Designing an antibody Fv against ribosomal protein bL21

The target was bL21, a protein of the large subunit of the bacterial ribosome. The site lay mainly on its β-strands and took in parts of the adjoining loops.

Target sequence: MFAIIETGGKQYKVQEGDVIYIEKLDQTAGENVTFDRVLAVSKGDGLVTGAPVVSGATVSGKVEKQGRGQKIIVYKYKAKKNYRRKQGHRQPYTKVTIEKIQA

Starting Fv: VH: QVQLVQSGAEVKKPGASVKVSCKASGYTFTDYYMHWVRQAPGQGLEWIGYIYPKNGYTYYNQKFKNRVTMTRDTSTSTAYMELSRLRSEDTAVYYCARDGDDGELPPDVLDIWGQGTTLTVSS VL: DIQMTQSPSSLSASVGDRVTITCKASQSTVTNFPNYLNWYQQKPGKAPKLLIYAADNLQSGVPSRFSGSGSGTDFTLTISPVQAEDFATYYCQQEVGPPYTFGAGTKLELK

The predicted pose of the binder on its target:
Amino acid sequence: MFAIIETGGKQYKVQEGDVIYIEKLDQTAGENVTFDRVLAVSKGDGLVTGAPVVSGATVSGKVEKQGRGQKIIVYKYKAKKNYRRKQGHRQPYTKVTIEKIQA
Amino acid sequence: QVQLVQSGAEVKKPGASVKVSCKASGYTFTDYYMHWVRQAPGQGLEWIGYIYPKNGYTYYNQKFKNRVTMTRDTSTSTAYMELSRLRSEDTAVYYCARDGDDGELPPDVLDIWGQGTTLTVSS
Amino acid sequence: DIQMTQSPSSLSASVGDRVTITCKASQSTVTNFPNYLNWYQQKPGKAPKLLIYAADNLQSGVPSRFSGSGSGTDFTLTISPVQAEDFATYYCQQEVGPPYTFGAGTKLELK
Repeated sequence: MFAIIETGGKQYKVQEGDVIYIEKLDQTAGENVTFDRVLAVSKGDGLVTGAPVVSGATVSGKVEKQGRGQKIIVYKYKAKKNYRRKQGHRQPYTKVTIEKIQA
Repeated sequence: QVQLVQSGAEVKKPGASVKVSCKASGYTFTDYYMHWVRQAPGQGLEWIGYIYPKNGYTYYNQKFKNRVTMTRDTSTSTAYMELSRLRSEDTAVYYCARDGDDGELPPDVLDIWGQGTTLTVSS
Repeated sequence: DIQMTQSPSSLSASVGDRVTITCKASQSTVTNFPNYLNWYQQKPGKAPKLLIYAADNLQSGVPSRFSGSGSGTDFTLTISPVQAEDFATYYCQQEVGPPYTFGAGTKLELK
């Protein structure tokens, strides 16, 4: 069984036990999260899709970490010099273990 | 200067327990996850689990889940790993290692390691 | 669990050689983030030392003769040119999710 969830403006295909990296949430490590925007659920007799969400479906998970992704080099130009200066940037994320898909 | 200093070598009999300590200095202990990794003689590295010192949240490799307990004391900046019901195959060097995520590194990158604690389990 | 297959298990090289060590994950690492794979160096009687993080980022203080590459399931550590102090065992580790498994190691020996 899998579900398609939407959080932070992005969609994720998840199964119970998956570890996913999603747009940052506010919960700290060990706290539970519930995803109530479930766009689709694969059940025993087929795929159930929402319009836009599957009514009554939820996906629960547990926050493992709050972190930042791999450093990405971003070039900047100074106003009056037209030269490039690289600057590190790391996208914030929340690492979540998917615990249960309730359909 | 960032460092992790572990407790000294241990000799145990099968069935006993051991508790290894890892004292952190030179950084904010509660900001970084602490991992435990072991290495049997002549063998590779095996991940045991981690603890988040700020709130004590732990995650254990399922291989060890019923025998390992990780704790910490934030007032002394010290992490602990206890392994129970010891067997001869638990003979290994046990390392603590800092997860460098709060710094410049991605999560689960082990940037600072303790010197290791040798555990010998023999009858 | 993600299994990490390192090859070769050992190799011999001379100072000045170019060596390549590979690491293969049993499944792809992440759907929406860069591949998280680290390389560590370990000398006898010492703790491992971080060399490369996130597949291709050199840790501070590590010489530029070390480089990492790869994505998905296939990753490579390259040492060029090999120096006398590089004779050690090298481990990859996946950092996608627990258990954070290591490769079995590659021992680099002086020819």

Residues are numbered sequentially along each chain, rather than by an antibody convention. All structures and binding outcomes here were predicted by computation, and none was measured.

At the start, heavy-chain tyrosines surrounded target A29 and E64, acidic CDR-H3 residues paired with target K65, K71, R90 and K95, and the light chain covered target Y21. Each trial modified the best design so far, called the template.

1. The first trial combined heavy-chain D102P and G103D in CDR-H3. The aspartate had no stable target contact, and the glycine backbone hydrogen-bonded to target R90. Predicted affinity increased, and the variant became the template. P102 formed a backbone-to-backbone hydrogen bond with target R68, while D103 made a salt bridge to that arginine and kept the bond to R90. The new charge pair, a loop stiffened by proline, or both may have helped.

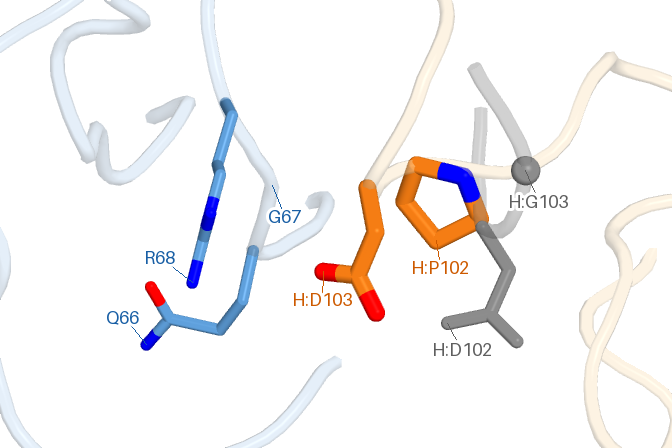
Heavy-chain D102P and G103D near target Q66, G67 and R68, with the old binder overlaid on the new pose, old side chains gray, new ones orange and target residues blue. Throughout, dashed lines are the polar contacts of just the one model drawn; some don't hold up in repeat predictions, and the text doesn't count them.

2. Heavy-chain Y33A was tried with light-chain F33H, A54N and N57T. The tyrosine had contacted target E64 and K65, the phenylalanine had rested on Y21, G69 and Y93, and the others had grazed Q70. The set was predicted to destabilize the complex greatly. No reliable binding geometry emerged, perhaps because aromatic packing suffered in both chains.

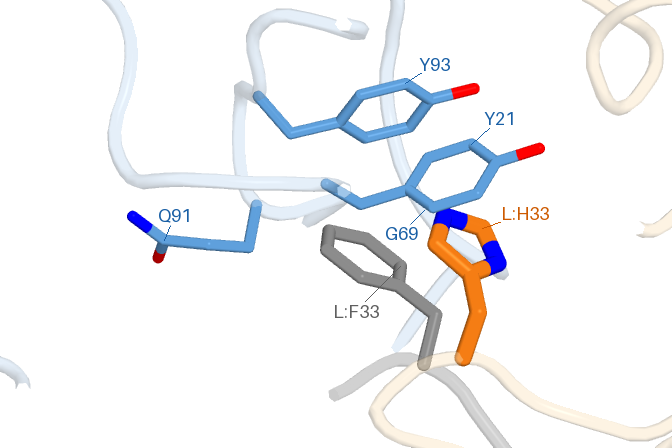
Light-chain F33H beside target Y21, G69, Q91 and Y93.

3. Heavy-chain Y50L and P106S replaced a tyrosine that lay against target K65 and hydrogen-bonded to K95, and a proline that brushed R68 and Q70. Relative to the template, the modelled association weakened. The variant could not be placed with confidence; loss of the tyrosine hydroxyl or a looser CDR-H3 could have been responsible.

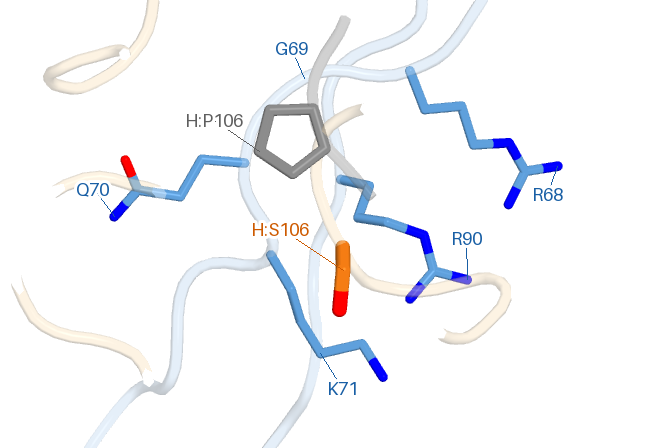
Heavy-chain P106S, overlaid on the earlier pose, near target R68, Q70 and R90.

4. Heavy-chain D99G and P106Y changed an aspartate paired with target K65 and the same peripheral proline. In silico, this looked like a downgrade. The pose was uncertain, but leaving the lysine without that acidic partner was a plausible cost.

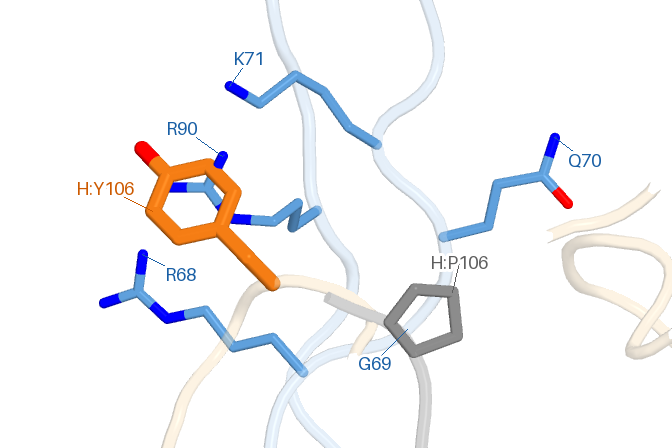
Heavy-chain P106Y, overlaid on the earlier pose, near target R68, Q70 and R90.

5. Heavy-chain Y33H, D99F, D103Y and D108Y came together. The tyrosine had contacted target E64 and K65, and the aspartates had formed salt bridges with K65, R68 and K95. Predicted affinity was sharply reduced, with no dependable pose. Bulky neutral rings probably made poor replacements for carboxylates against so basic a surface.

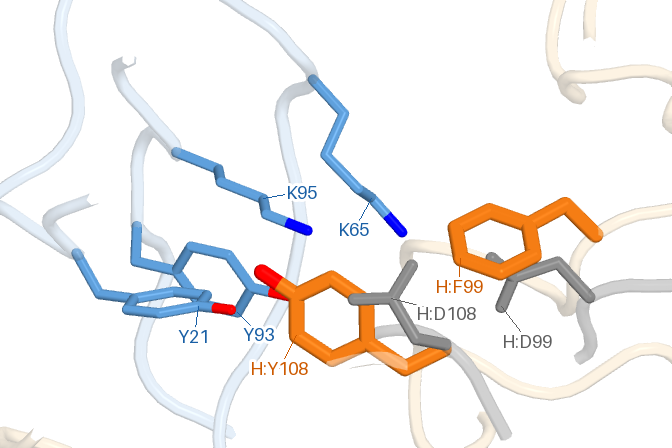
Heavy-chain D99F and D108Y with target Y21, K65, Y93 and K95.

6. Heavy-chain Y59W and D103Y accompanied light-chain N32D and F33Y. The heavy-chain residues had engaged target E64, R68 and R90, and the light-chain pair the patch around Y21. The substitutions severely compromised computed affinity and left the binding mode unresolved. Removing the charge opposite target R68 was one possible cause.

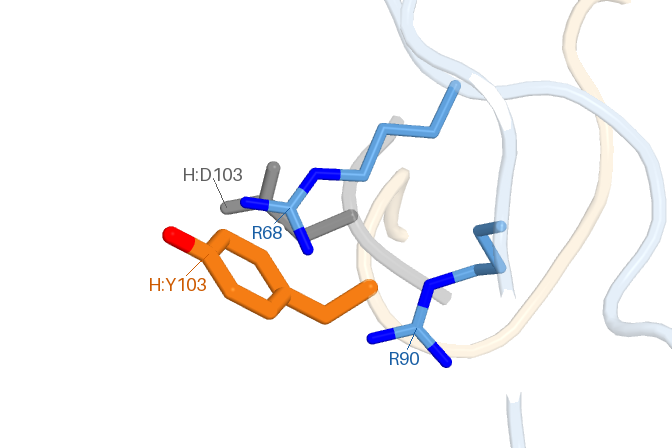
Heavy-chain D103Y, overlaid on the earlier pose, beside target R68 and R90.

7. Heavy-chain Y50W and Y57I were combined with light-chain E95I and P98Y. Y50 had contacted target K65 and K95, while Y57 had covered target A29, G30 and K62 and hydrogen-bonded to E64. The glutamate had skimmed target Y21, and the proline had rested on V19. Predicted affinity fell far below the template's. No trustworthy pose emerged, so lost hydrogen bonds and crowding by larger rings remained conjectures.

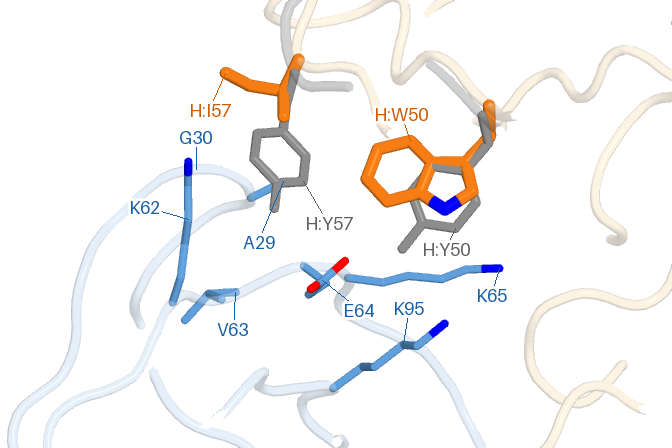
Heavy-chain Y50W and Y57I near target A29, K62, E64, K65 and K95.

8. Heavy-chain D99E and E104D altered the lengths of an acid paired with target K65 and another lightly touching K71 and R90. The complex was predicted to be about as stable as before, and the template was retained. E99 kept the salt bridge, suggesting that either length served there, although heavy-chain P102 lost its bond to target R68.

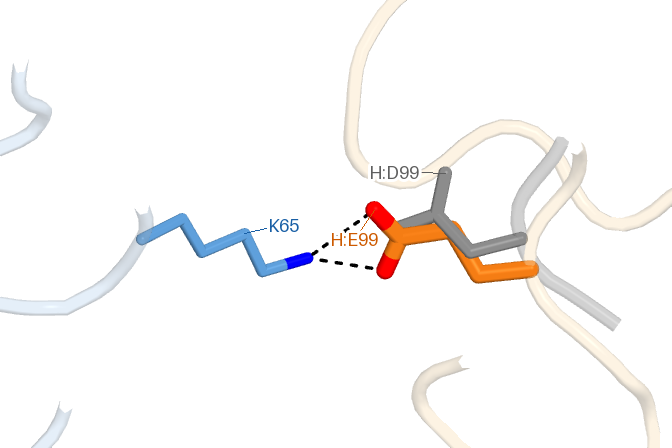
Heavy-chain D99E beside target K65.

9. Heavy-chain H35Q and light-chain Y100I replaced a histidine that grazed target K65 and a tyrosine hydrogen-bonded to K95. The pair weakened the modelled association. Isoleucine, lacking a hydroxyl, made no lasting contact, and heavy-chain D103 lost its salt bridge to target R68. Either loss could have mattered.

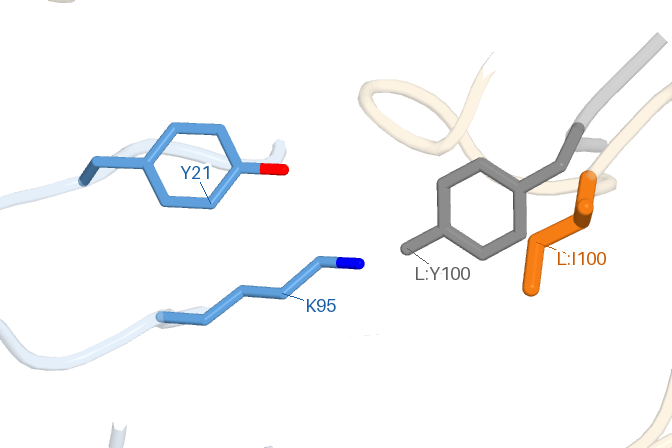
Light-chain Y100I near target Y21 and K95.

10. Heavy-chain P102Y was paired with light-chain T31I. The proline backbone had bonded to target R68, and the threonine had scarcely reached Y21. Computationally, the variant appeared a poorer binder. Without a reliable pose, the contacts offered no explanation, and neither substitution could be blamed alone.

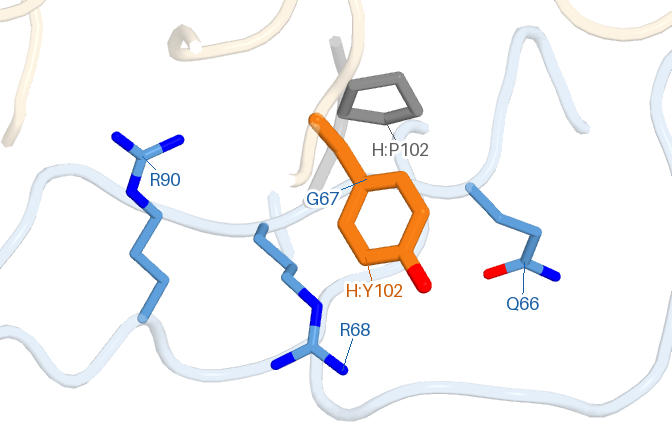
Heavy-chain P102Y near target Q66, G67, R68 and R90.

11. Heavy-chain M34I, P102Y and D108E were combined with light-chain P98L. The methionine had no stable contact, P102 had bonded to target R68, D108 had bridged target K65 and K95, and P98 had rested on target V19. Predicted affinity improved greatly, and this became the template. Y102 spread across target K24, Q66, G67 and R68, hydrogen-bonding to R68 and, backbone to backbone, to Q66. E108 kept the salt bridges, packed against those lysines and hydrogen-bonded to target Y93, while L98 reached target E64 as well as V19. Larger side chains apparently filled the interface better, although trial 10 suggested that the tyrosine's value depended on the accompanying changes.

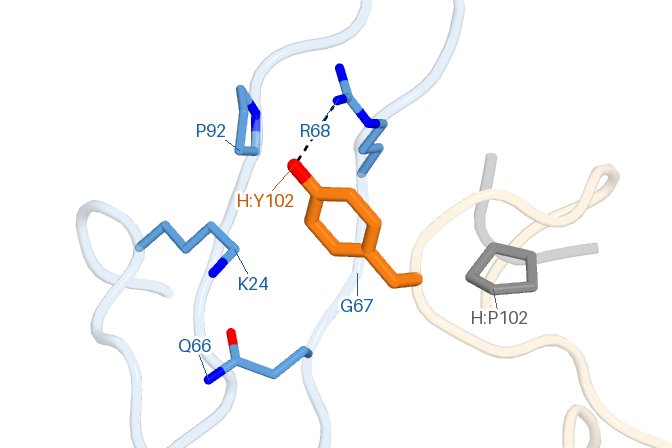
Heavy-chain P102Y near target K24, Q66, G67 and R68.

12. Light-chain F33L and V96S changed a ring lying against target Y21, Q91, P92 and Y93, and a valine whose backbone bonded to Y21. They strongly compromised expected affinity. L33 retained only target Y21 and Y93, and S96 lost the hydrogen bond. The smaller side chains probably seated the light chain less snugly.

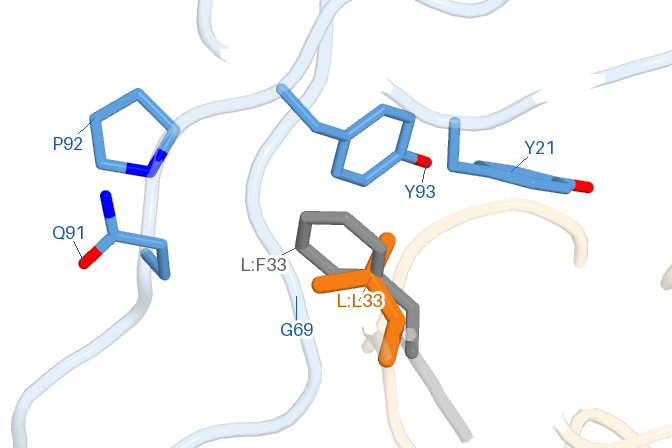
Light-chain F33L beside target Y21, Q91, P92 and Y93.

13. Light-chain G97M and Y100S replaced a glycine that brushed target V19 and the tyrosine bonded to K95. Predicted affinity decreased relative to the template. Methionine added no appreciable contact, and serine held none steadily. Together with trial 9, this suggested that light-chain position 100 needed both a hydroxyl and the reach to deliver it.

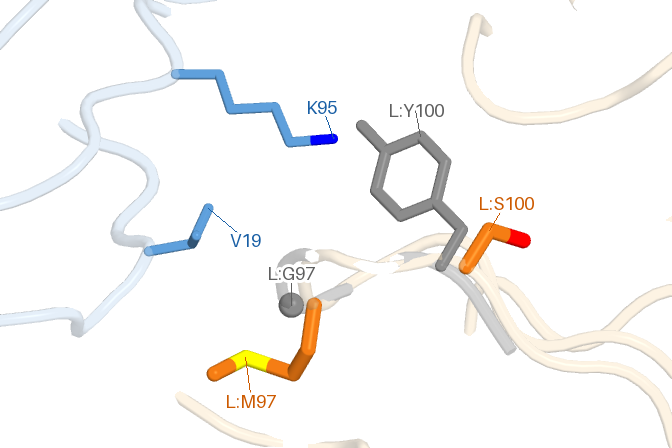
Light-chain G97M and Y100S with target V19 and K95.

14. Heavy-chain G100A, Y102E and E108D accompanied light-chain N32E. The glycine backbone had bonded to target K65, the tyrosine had covered K24 and Q66 through R68, the glutamate had engaged K65, Y93 and K95, and the asparagine had grazed Y12 and Y21. The modelled complex was greatly destabilized. A100 lost the backbone bond, E102 lost the packing, and D108 paired only with target K95. Light-chain E32 gained a salt bridge to target K10 but approached the like charge of E23. Acidity apparently could not make up for lost shape and reach.

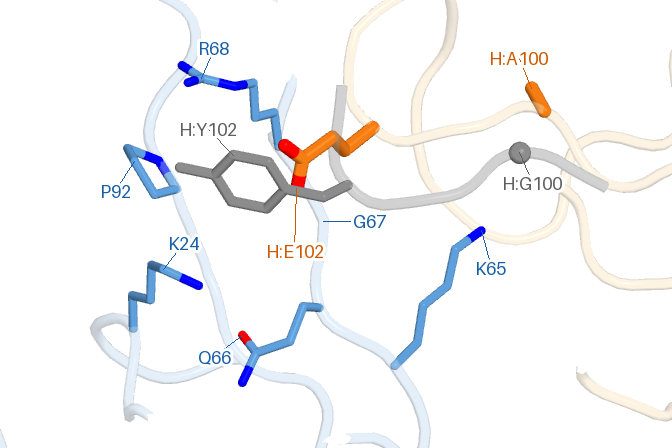
Heavy-chain G100A and Y102E near target K24, K65, Q66 and R68.

15. Light-chain F33Y and Y36F changed rings that both lay against target Y21 and Y93, the first also touching Q91 and P92. The predicted association strengthened, and the variant became the template. Both rings stayed on target Y21 and Y93, while the P92 contact and a hydrogen bond from light-chain N57 to target Q70 disappeared. These contacts did not explain the gain.

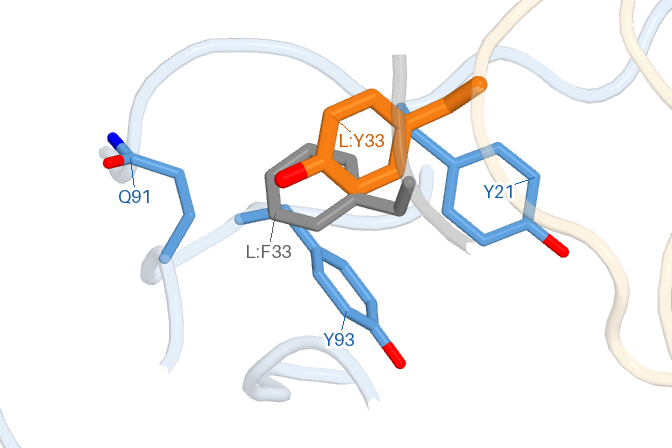
Light-chain F33Y near target Y21, Q91 and Y93, with the old binder overlaid on the new pose.

16. Heavy-chain D99E, L105E, E108S and V109F were tried together. The aspartate had paired with target K65, the leucine had rested on R90, the glutamate had engaged K65, Y93 and K95, and the valine had no stable contact. In silico, this looked like a major downgrade. E99 kept its salt bridge and E105 gained others to target R68 and R90, but S108 and F109 made no lasting contact. The new charge pairs seemingly could not replace those of heavy-chain E108.

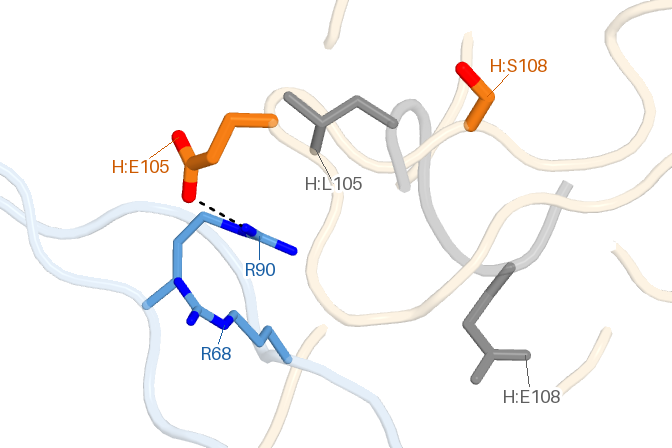
Heavy-chain L105E and E108S with target R68 and R90, the old binder overlaid on the new pose.

17. Heavy-chain Y50R and Y57F replaced tyrosines that both now hydrogen-bonded to target E64, the second also covering A29, G30 and K62. The pair severely compromised predicted affinity, and no credible pose emerged. Removing the hydroxyls, or introducing a positive charge near the target's lysines, may have been the cause.

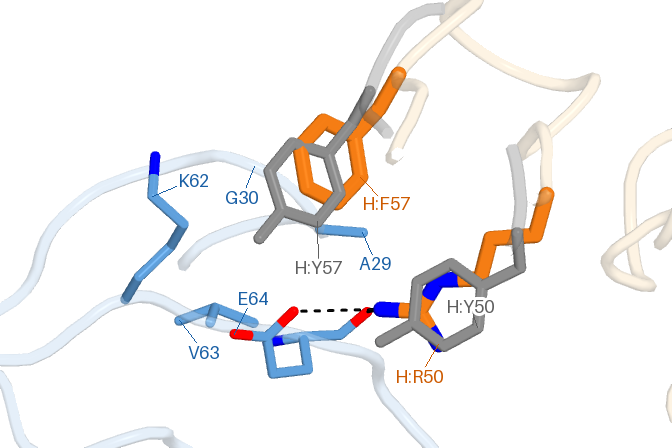
Heavy-chain Y50R and Y57F near target A29, G30, K62 and E64.

The best design came from trial 15 and was predicted to bind far better than the start, with a confidently modelled interface. Relative to the start, it carried heavy-chain M34I, D102Y, G103D and D108E, and light-chain F33Y, Y36F and P98L.

Final Fv: VH: QVQLVQSGAEVKKPGASVKVSCKASGYTFTDYYIHWVRQAPGQGLEWIGYIYPKNGYTYYNQKFKNRVTMTRDTSTSTAYMELSRLRSEDTAVYYCARDGDYDELPPEVLDIWGQGTTLTVSS VL: DIQMTQSPSSLSASVGDRVTITCKASQSTVTNYPNFLNWYQQKPGKAPKLLIYAADNLQSGVPSRFSGSGSGTDFTLTISPVQAEDFATYYCQQEVGLPYTFGAGTKLELK

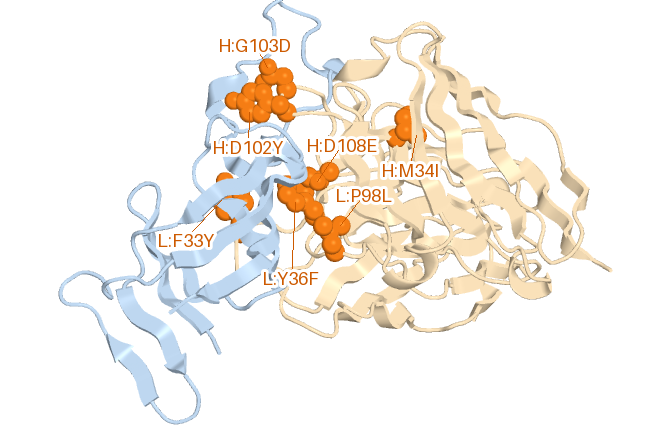
The final complex, with the target pale blue, the binder pale orange and side chains that differ from the start shown as orange spheres.

Because substitutions always came in groups, preferences at single positions remained inferences. In the heavy chain, the predictions favored well-placed acids: either length at 99 for target K65, aspartate at 103 for target R68, and glutamate at 108 for target K65, K95 and Y93. In that setting they also favored tyrosine at heavy-chain 102, across target Q66 through R68, and retained heavy-chain tyrosines 33, 50 and 57 around target E64. In the light chain, they favored tyrosine at 33 and phenylalanine at 36 against target Y21 and Y93, leucine at 98 against target V19, and tyrosine at 100 for target K95. They disfavored neutralizing the central acids, shrinking the interface aromatics, and removing the hydroxyls that bonded to target E64 or K95.